A phenylalanine on one of the target's strands sits in the middle of the site studied here, with a valine on one side and an aspartate on the other. The target is a bacterial 6-phospho-beta-glucosidase, possibly just one domain of it, and the binder is a nanobody. All structures are computer models, and every effect on binding is a prediction drawn from them, not a measurement.

Target sequence: MSQKLKVVTIGGGSSYTPELLEGFIKRYHELPVSELWLVDVEGGKAKLDIIFDLCQRMIDNAGVPMKLYKTLDRREALKDADFVTTQLRVGQLPARELDERIH

Starting nanobody: QVQLQESGGGLVQAGGSLRLSCAGSGRTSSIYTMAWFRQAPGKEREFVSSIKLSNGRTVYRDSVKGRFTIARDNAANAVYLQMNSLKPEDTAVYYCAANDGFDFLLYWGQGTQVTVSS

Backbone model:
């Protein structure tokens, strides 16, 4: 891929983020995401770090050329972003519903 | 709410050209990026091109780079896809998409059919 696509996920420290990432990996030939940024607030840092490590292992296992980033600085993440999505933290919502919203 | 309306699809011979248009209406002031996707029969939808509305930066799928040009019209809340040197492999329904910076959702148009005959 000669051009880079940057995608930013607001609320990236969510339990739903691994399923969202699985969707990006599965559909890599459809939307070849070069950079995926997981963004959260300071209060979500501990969970963001855990989710980041899990997601990094998923990317490594899948072998796609997607770089994963995490940050608490929304401005840094949004700079030159091509697409932005959000992950709402609502109780027990099924991850399938979040995936359908992206489409 | 953002509403998107595509136009400009049709039947064209290989080597020919088409220009697709996408007009945005409703709450368009916070749209961050507009993009084109396409879906051929029996295949999953795929990214074609995008343009960031704030600075005009473009991205193209490798297979269309040099043949397709995405452009924005600052006054009309519209984007265009100029498709040159069309190939039968470009046959698909083309969808306009808009990523809203307020709610961070991706909004879709209804699609326009492009058919390239050999």
């Amino acid at each position: 891929m000669s051009q880079k696509l940057k995608v930013v996920t607001i609320g990236g420290g969510s339990s739903y983020t691994p399923e969202l990432l699985e969707g990006f990996i599965k559909r890599y030939h459809e939307l070849p995401v070069s950079e995926l940024w997981l963004v959260d607030v300071e209060g979500g840092k501990a969970k963001l770090d855990i989710i980041f490590d899990l997601c990094q292992r998923m990317i490594d296992n899948a072998g796609v050329p997607m770089k994963l980033y995490k940050t608490l600085d929304r401005r840094e993440a949004l700079k030159d972003a091509d697409f932005v999505t959000t992950q709402l933290r609502v109780g027990q919502l099924p991850a399938r519903e979040l995936d359908e919203r992206i489409h | 709410q953002v509403q998107l309306q595509e136009s400009g699809g049709g039947l064209v011979q290989a080597g020919g050209s088409l220009r697709l248009s996408c007009a945005g209406s409703g709450r368009t002031s916070s749209i961050y990026t507009m993009a084109w996707f396409r879906q051929a029969p029996g295949k999953e939808r795929e990214f074609v091109s995008s343009i960031k509305l704030s600075n005009g930066r473009t991205v193209y799928r490798d297979s269309v780079k040099g043949r397709f040009t995405i452009a924005r019209d600052n006054a009309a809340n519209a984007v265009y896809l100029q498709m040159n040197s069309l190939k039968p492999e470009d046959t698909a329904v083309y969808y306009c998409a808009a990523n809203d910076g307020f709610d961070f959702l991706l909004y879709w148009g209804q699609g326009t059919q492009v058919t390239v005959s050999s």

Numbering runs sequentially along each chain, without an antibody scheme. The central phenylalanine is the target's Phe83, which the starting binder approaches with all three CDR loops and with framework residues Phe37 and Phe47. Each candidate makes one substitution in the best design so far.

## Candidate 1: Ala35Leu

Q: True or false: Ala35Leu would boost the binder's affinity for the target.

A: False; predicted affinity falls sharply. The binder's Ala35, in CDR1, rests against the target's Phe83. Leucine offers more hydrophobic surface, but the model finds no reliable way to seat this variant, which suggests there is little room beside the ring. Alanine stays.

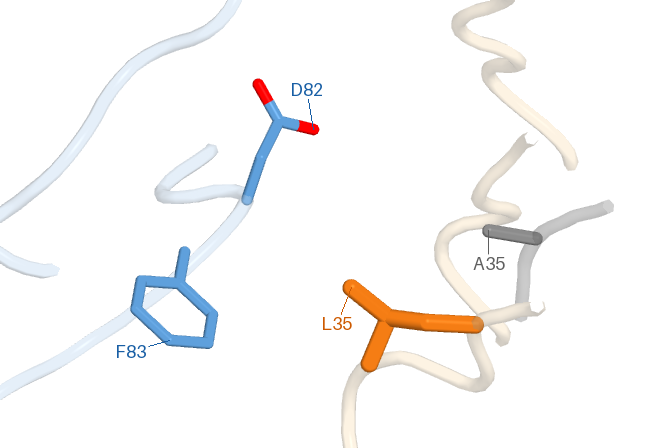
Ala35Leu beside the target's Asp82 and Phe83, with the old side chain gray, the new one orange and target residues blue. Each close-up shows one of several predicted models, with close polar atoms joined by dashes; a bond that most other predictions lack is treated as absent in the text.

## Candidate 2: Leu105Arg

Q: Which binds more tightly, the Leu105Arg variant or the best design so far?

A: The variant, by a wide predicted margin. Leu105, in CDR3, has no consistent contact with the target. The arginine lies near the target's Arg89, a pairing of like charges that would ordinarily repel, so the contacts do not explain the gain. Arg105 is carried forward.

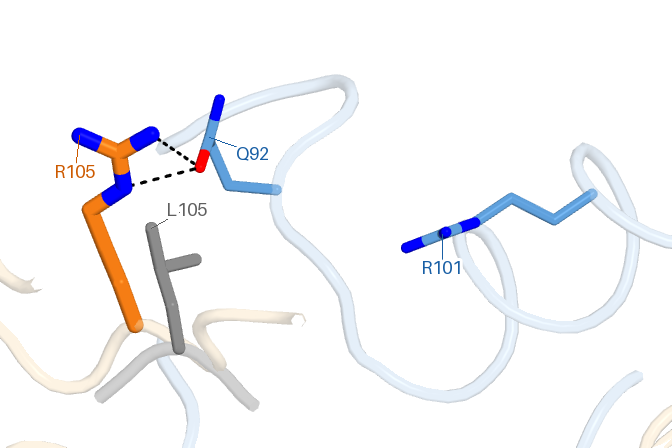
Leu105Arg with the target's Gln92 and Arg101.

## Candidate 3: Asn99Thr

Q: Is Asn99Thr an improvement over the best design so far?

A: No, it is predicted to be a large step backward. Asn99, in CDR3, lies against the target's Phe83 and hydrogen-bonds to the backbone of its Val84. Threonine keeps the packing but loses the bond, perhaps because its shorter, branched side chain cannot reach. The binder shifts, and new links from its Lys52 to the target's Asp80 and Asp82 do not make up the loss. Asn99 stays.

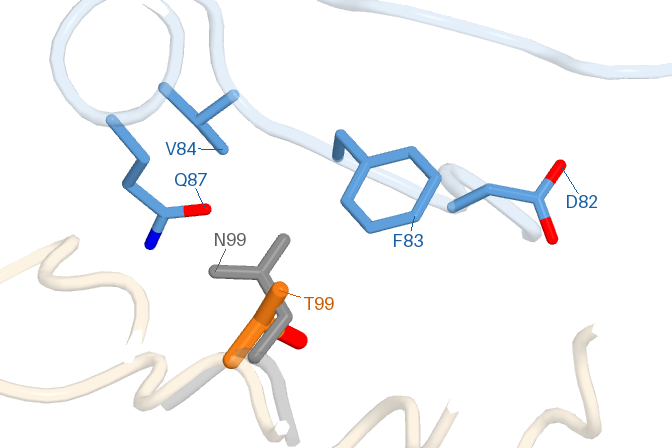
Asn99Thr with the target's Asp82, Phe83, Val84 and Gln87.

## Candidate 4: Leu106Gly

Q: Does Leu106Gly improve, impair or maintain binding?

A: It likely impairs it, according to the model. Leu106, in CDR3, helps cover the target's Phe83, whereas glycine only grazes the target's Glu97 and Leu98. The binder gains contacts elsewhere, Arg61 with the target's His29 and Phe104 with its Leu78, but uncovering part of the ring probably costs more. Leucine is kept.

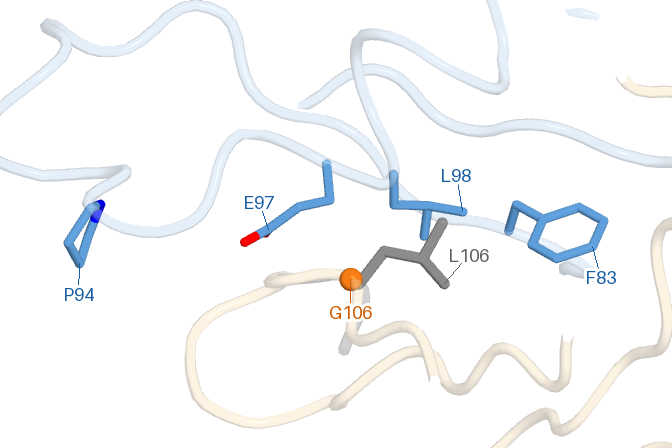
Leu106Gly with the target's Phe83, Pro94, Glu97 and Leu98.

## Candidate 5: Asn99Pro

Q: Is Asn99Pro worth pursuing for binding?

A: No, it is predicted to bind worse. Like threonine, proline touches the target's Phe83 without bonding to the Val84 backbone. The binder's Ala35 and Phe47 also come off Phe83, and its Thr33 stops packing against Asp82. Both replacements suggest that asparagine's hydrogen bond matters, and Asn99 remains.

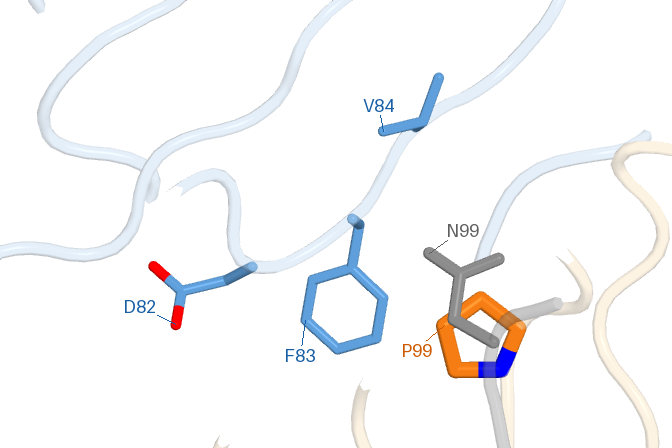
Asn99Pro with the target's Asp82, Phe83 and Val84.

## Candidate 6: Arg105Thr

Q: True or false: Arg105Thr would raise affinity.

A: False; computed affinity drops steeply. Threonine removes the like-charge pairing with the target's Arg89 and only brushes that residue, while the binder's Val59 loses its contact with the target's Gln3. These small changes do not account for so large a drop. Arg105 stays.

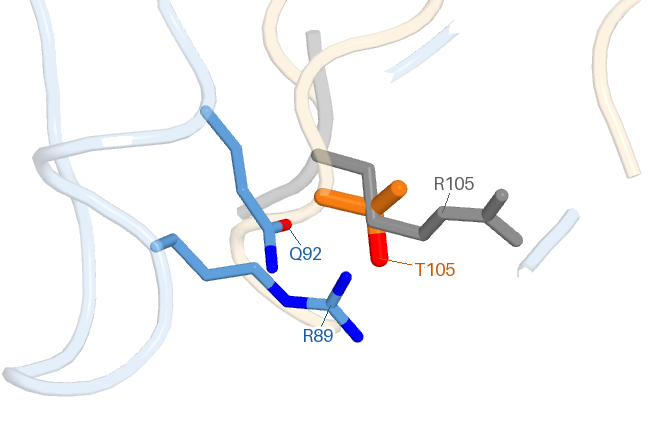
Arg105Thr with the target's Arg89 and Gln92.

## Candidate 7: Ala35Asp

Q: Compare Ala35Asp with the best design so far: which holds the target more tightly?

A: The best design so far is predicted to, by a long way. Aspartate puts a charge where alanine meets the target's Phe83, and no dependable bound arrangement emerges. Burying a charge is costly, but since uncharged leucine has the same result, size may be the shared problem. Ala35 is kept.

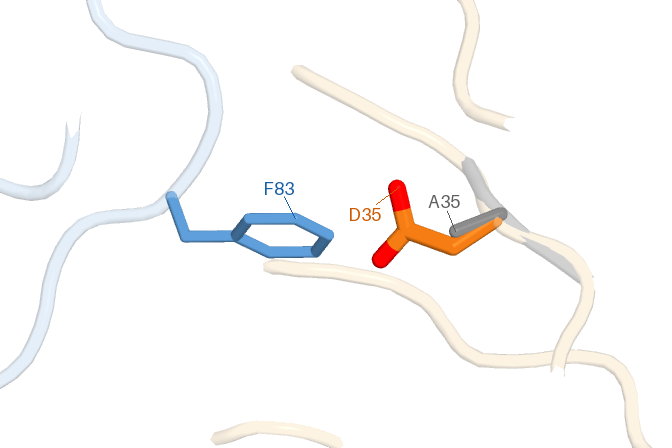
Ala35Asp, laid onto the earlier design's pose, beside the target's Phe83.

## Candidate 8: Val59His

Q: Does Val59His improve on the best design so far?

A: No, modelled binding is far weaker. Val59, in CDR2, sits against the target's Gln3 and Leu5. Histidine touches both, but the binder moves: framework residues Glu44 and Glu46 leave the target's Glu30, and Phe47 leaves its Leu5. The larger, more polar ring may disturb the neighbouring framework contacts. Valine stays.

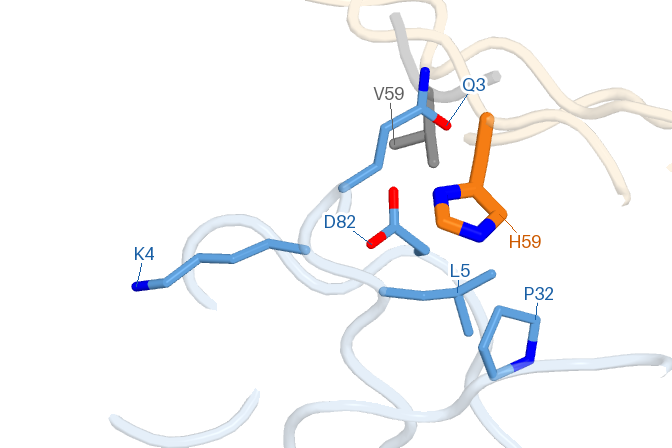
Val59His with the target's Gln3, Lys4, Leu5, Pro32 and Asp82.

## Candidate 9: Ser50Asn

Q: Would you expect Ser50Asn to improve, impair or maintain binding?

A: It is predicted to maintain it. Ser50, in CDR2, only skims the target's Asp82 and Phe83, while asparagine hydrogen-bonds to Asp82. Among other rearrangements, the binder's Lys52 takes over a salt bridge to Asp82 from Arg57, and its Thr33 comes off Phe83. Gains and losses appear to cancel, so serine is retained.

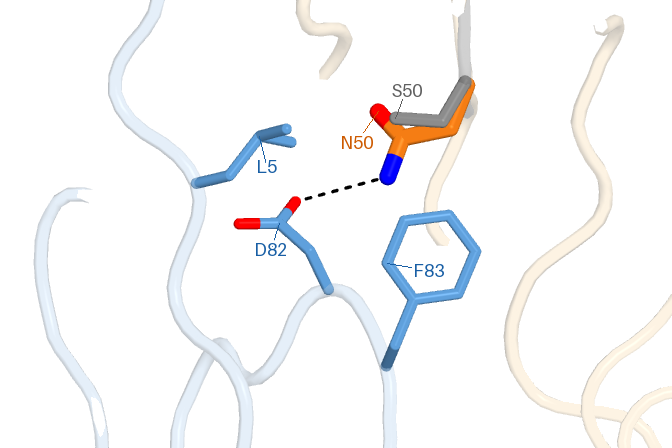
Ser50Asn with the target's Leu5, Asp82 and Phe83.

## Candidate 10: Tyr32Leu

Q: Is the Tyr32Leu variant worth taking further?

A: Not for binding, which is predicted to be about the same. In this design Tyr32, in CDR1, leans on the target's Val84, and leucine does likewise, although the binder's Tyr60 loses a backbone hydrogen bond to the target's Gln3. The Val84 contact evidently needs no aromatic ring. Tyrosine stays for the next candidate.

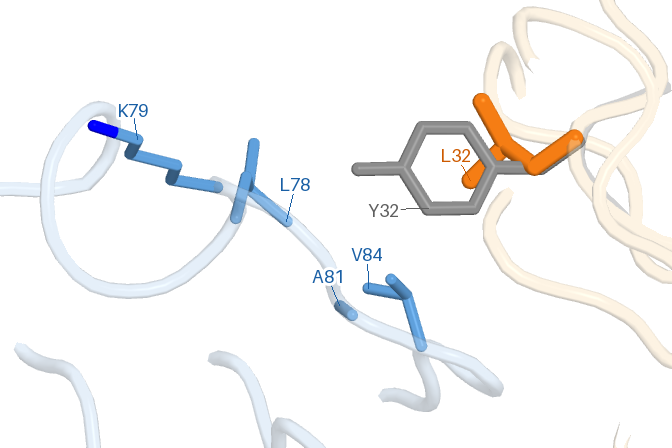
Tyr32Leu with the target's Leu78, Lys79, Ala81 and Val84.

## Candidate 11: Thr33Tyr

Q: True or false: Thr33Tyr would strengthen binding.

A: False; predicted binding is much weaker. Thr33, in CDR1, fits against the target's Asp82 and Phe83 and hydrogen-bonds to the Asp82 backbone. With tyrosine, the model cannot settle on a complex. Both side chains carry a hydroxyl, but tyrosine holds it at the end of a bulky ring that probably does not fit. Threonine is kept.

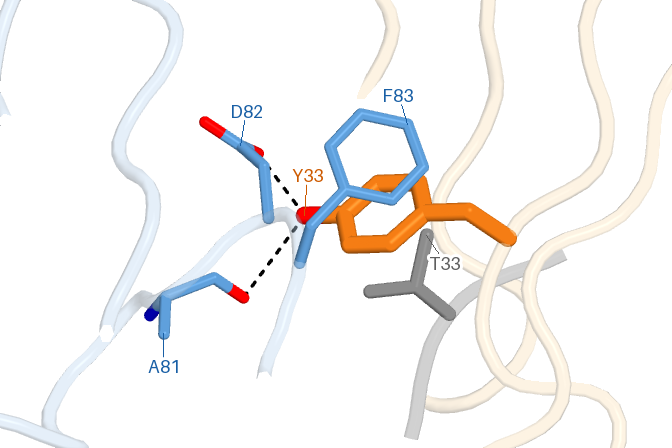
Thr33Tyr with the target's Ala81, Asp82 and Phe83.

## Candidate 12: Leu53Trp

Q: Between Leu53Trp and the best design so far, which is the tighter binder?

A: The Leu53Trp variant, as modelled. Neither leucine nor tryptophan at this CDR2 position makes lasting contact with the target. The binder's Tyr32 does gain packing against the target's Asp82, so the effect may be indirect, though the contacts leave the cause uncertain. Trp53 is carried forward alongside Arg105.

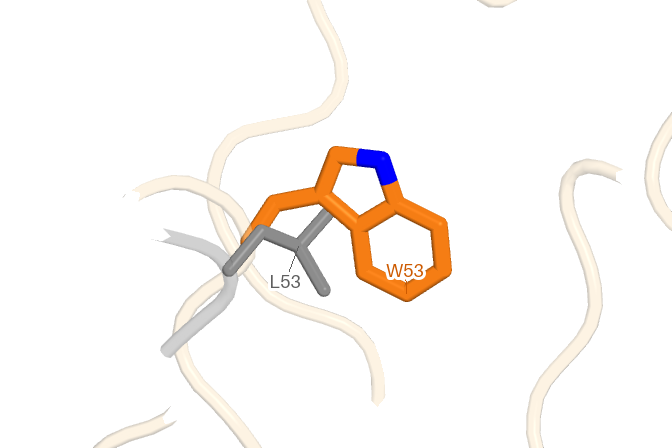
Leu53Trp, with no target residue close enough to be drawn.

## Candidate 13: Tyr32His

Q: Is Tyr32His an advance on the best design so far?

A: No, it is predicted to be on par. Tyr32 now lies along the target's Ala81, Asp82, Phe83 and Val84 and hydrogen-bonds to the backbone of its Leu78. Histidine packs only against Ala81 and Val84 and bonds to the Ala81 backbone instead. The position seems to tolerate a smaller, polar ring, but with no gain the substitution is dropped.

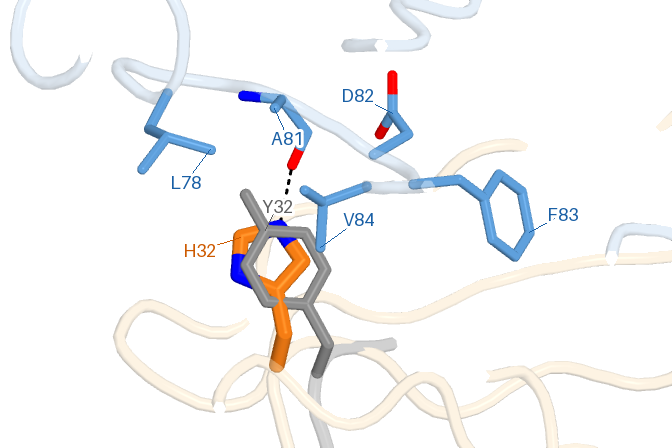
Tyr32His with the target's Leu78, Ala81, Asp82, Phe83 and Val84.

## Candidate 14: Arg105Thr

Q: With Trp53 in place, does Arg105Thr improve, impair or maintain binding?

A: It likely maintains it, by this prediction. Arginine now only grazes the target's Arg89, while threonine packs against it. The binder's Arg45 gains a salt bridge to the target's Glu30 as Glu44 and Glu46 let go of that residue. Since the same substitution is predicted to be very costly without Trp53, arginine's value appears to depend on the rest of the design. Arg105 stays.

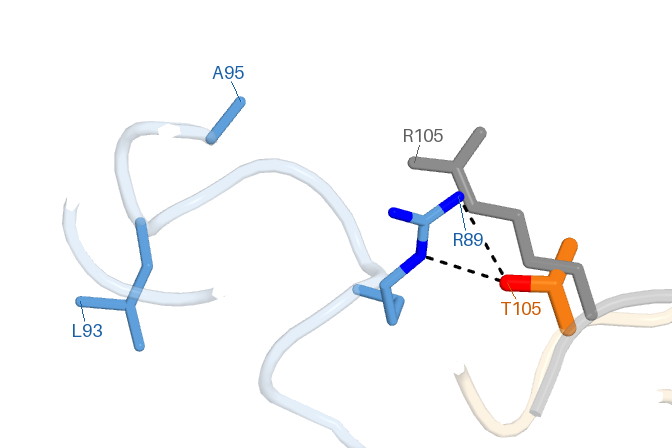
Arg105Thr with the target's Arg89, Leu93 and Ala95.

## Candidate 15: Tyr32Phe

Q: Is Tyr32Phe worth pursuing?

A: Yes, it is predicted to bind better. Removing the hydroxyl gives up the hydrogen bond to the target's Leu78 backbone, but the ring now packs against Leu78 and keeps its contacts from Ala81 to Val84. The binder's Lys52 bonds to that backbone instead, and its Glu44 gains packing against the target's Arg27. A broad nonpolar ring may suit this largely hydrophobic patch, which leucine and histidine cover less fully. Phe32 is carried forward.

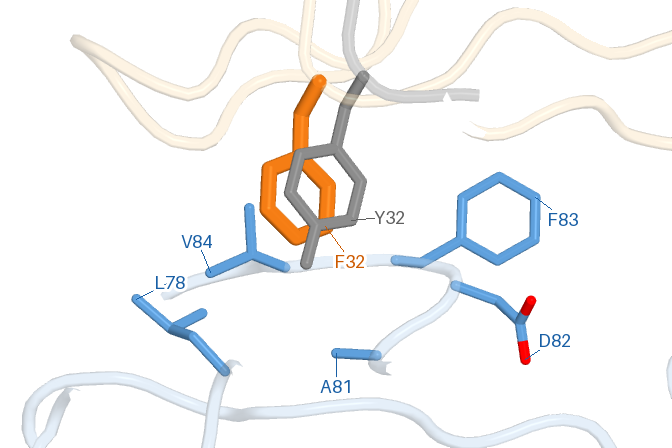
Tyr32Phe with the target's Leu78, Ala81, Asp82, Phe83 and Val84.

## Candidate 16: Phe104Tyr

Q: True or false: Phe104Tyr would increase affinity.

A: False; predicted affinity stays about level. Phe104, in CDR3, nestles against the target's Ile10, Val84, Thr85 and Thr86. Tyrosine keeps these contacts and adds a hydrogen bond to the target's Arg74. Elsewhere, the binder's Lys52 and Asp62 lose their bonds to the target's Leu78 and Ser2, respectively, which may offset the addition. Phenylalanine is kept.

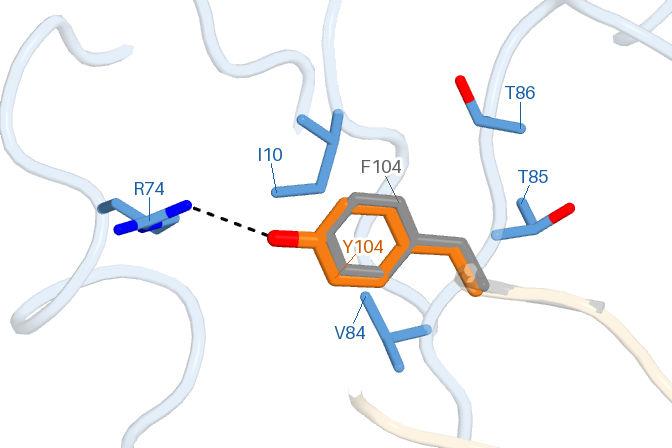
Phe104Tyr with the target's Ile10, Arg74, Val84, Thr85 and Thr86.

## What this target wants

The best design overall is Tyr32Phe/Leu53Trp/Leu105Arg. It has a confidently modelled interface and is predicted to bind far better than the starting nanobody.

Final sequence: QVQLQESGGGLVQAGGSLRLSCAGSGRTSSIFTMAWFRQAPGKEREFVSSIKWSNGRTVYRDSVKGRFTIARDNAANAVYLQMNSLKPEDTAVYYCAANDGFDFRLYWGQGTQVTVSS

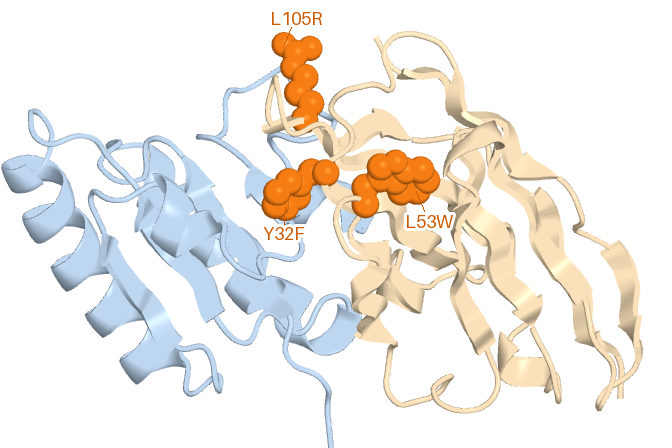
The whole final complex, with the target pale blue, the binder pale orange and the side chains that differ from the start as orange spheres.

The predictions favor a close fit around the target's Phe83. On the binder, that means compact residues at Thr33 and Ala35, a hydrophobic side chain at Leu106, and Asn99 to reach the target's Val84 backbone. On either flank, they favor phenylalanine at binder position 32 and an aromatic ring at 104, where phenylalanine and tyrosine do about equally well. Compact Val59 suits the target's Gln3 and Leu5, next to framework contacts from the binder's Glu44, Glu46 and Phe47. Trp53 and Arg105 are favored too, though direct contacts explain neither, and threonine matches arginine once Trp53 is present.

The models argue against added bulk at binder positions 33, 35 and 59, a charge at 35, and giving up either the hydrogen bond at 99 or the side chain at 106. An extra hydrogen bond, as at 50 or 104, brings no predicted gain when others are lost along the way.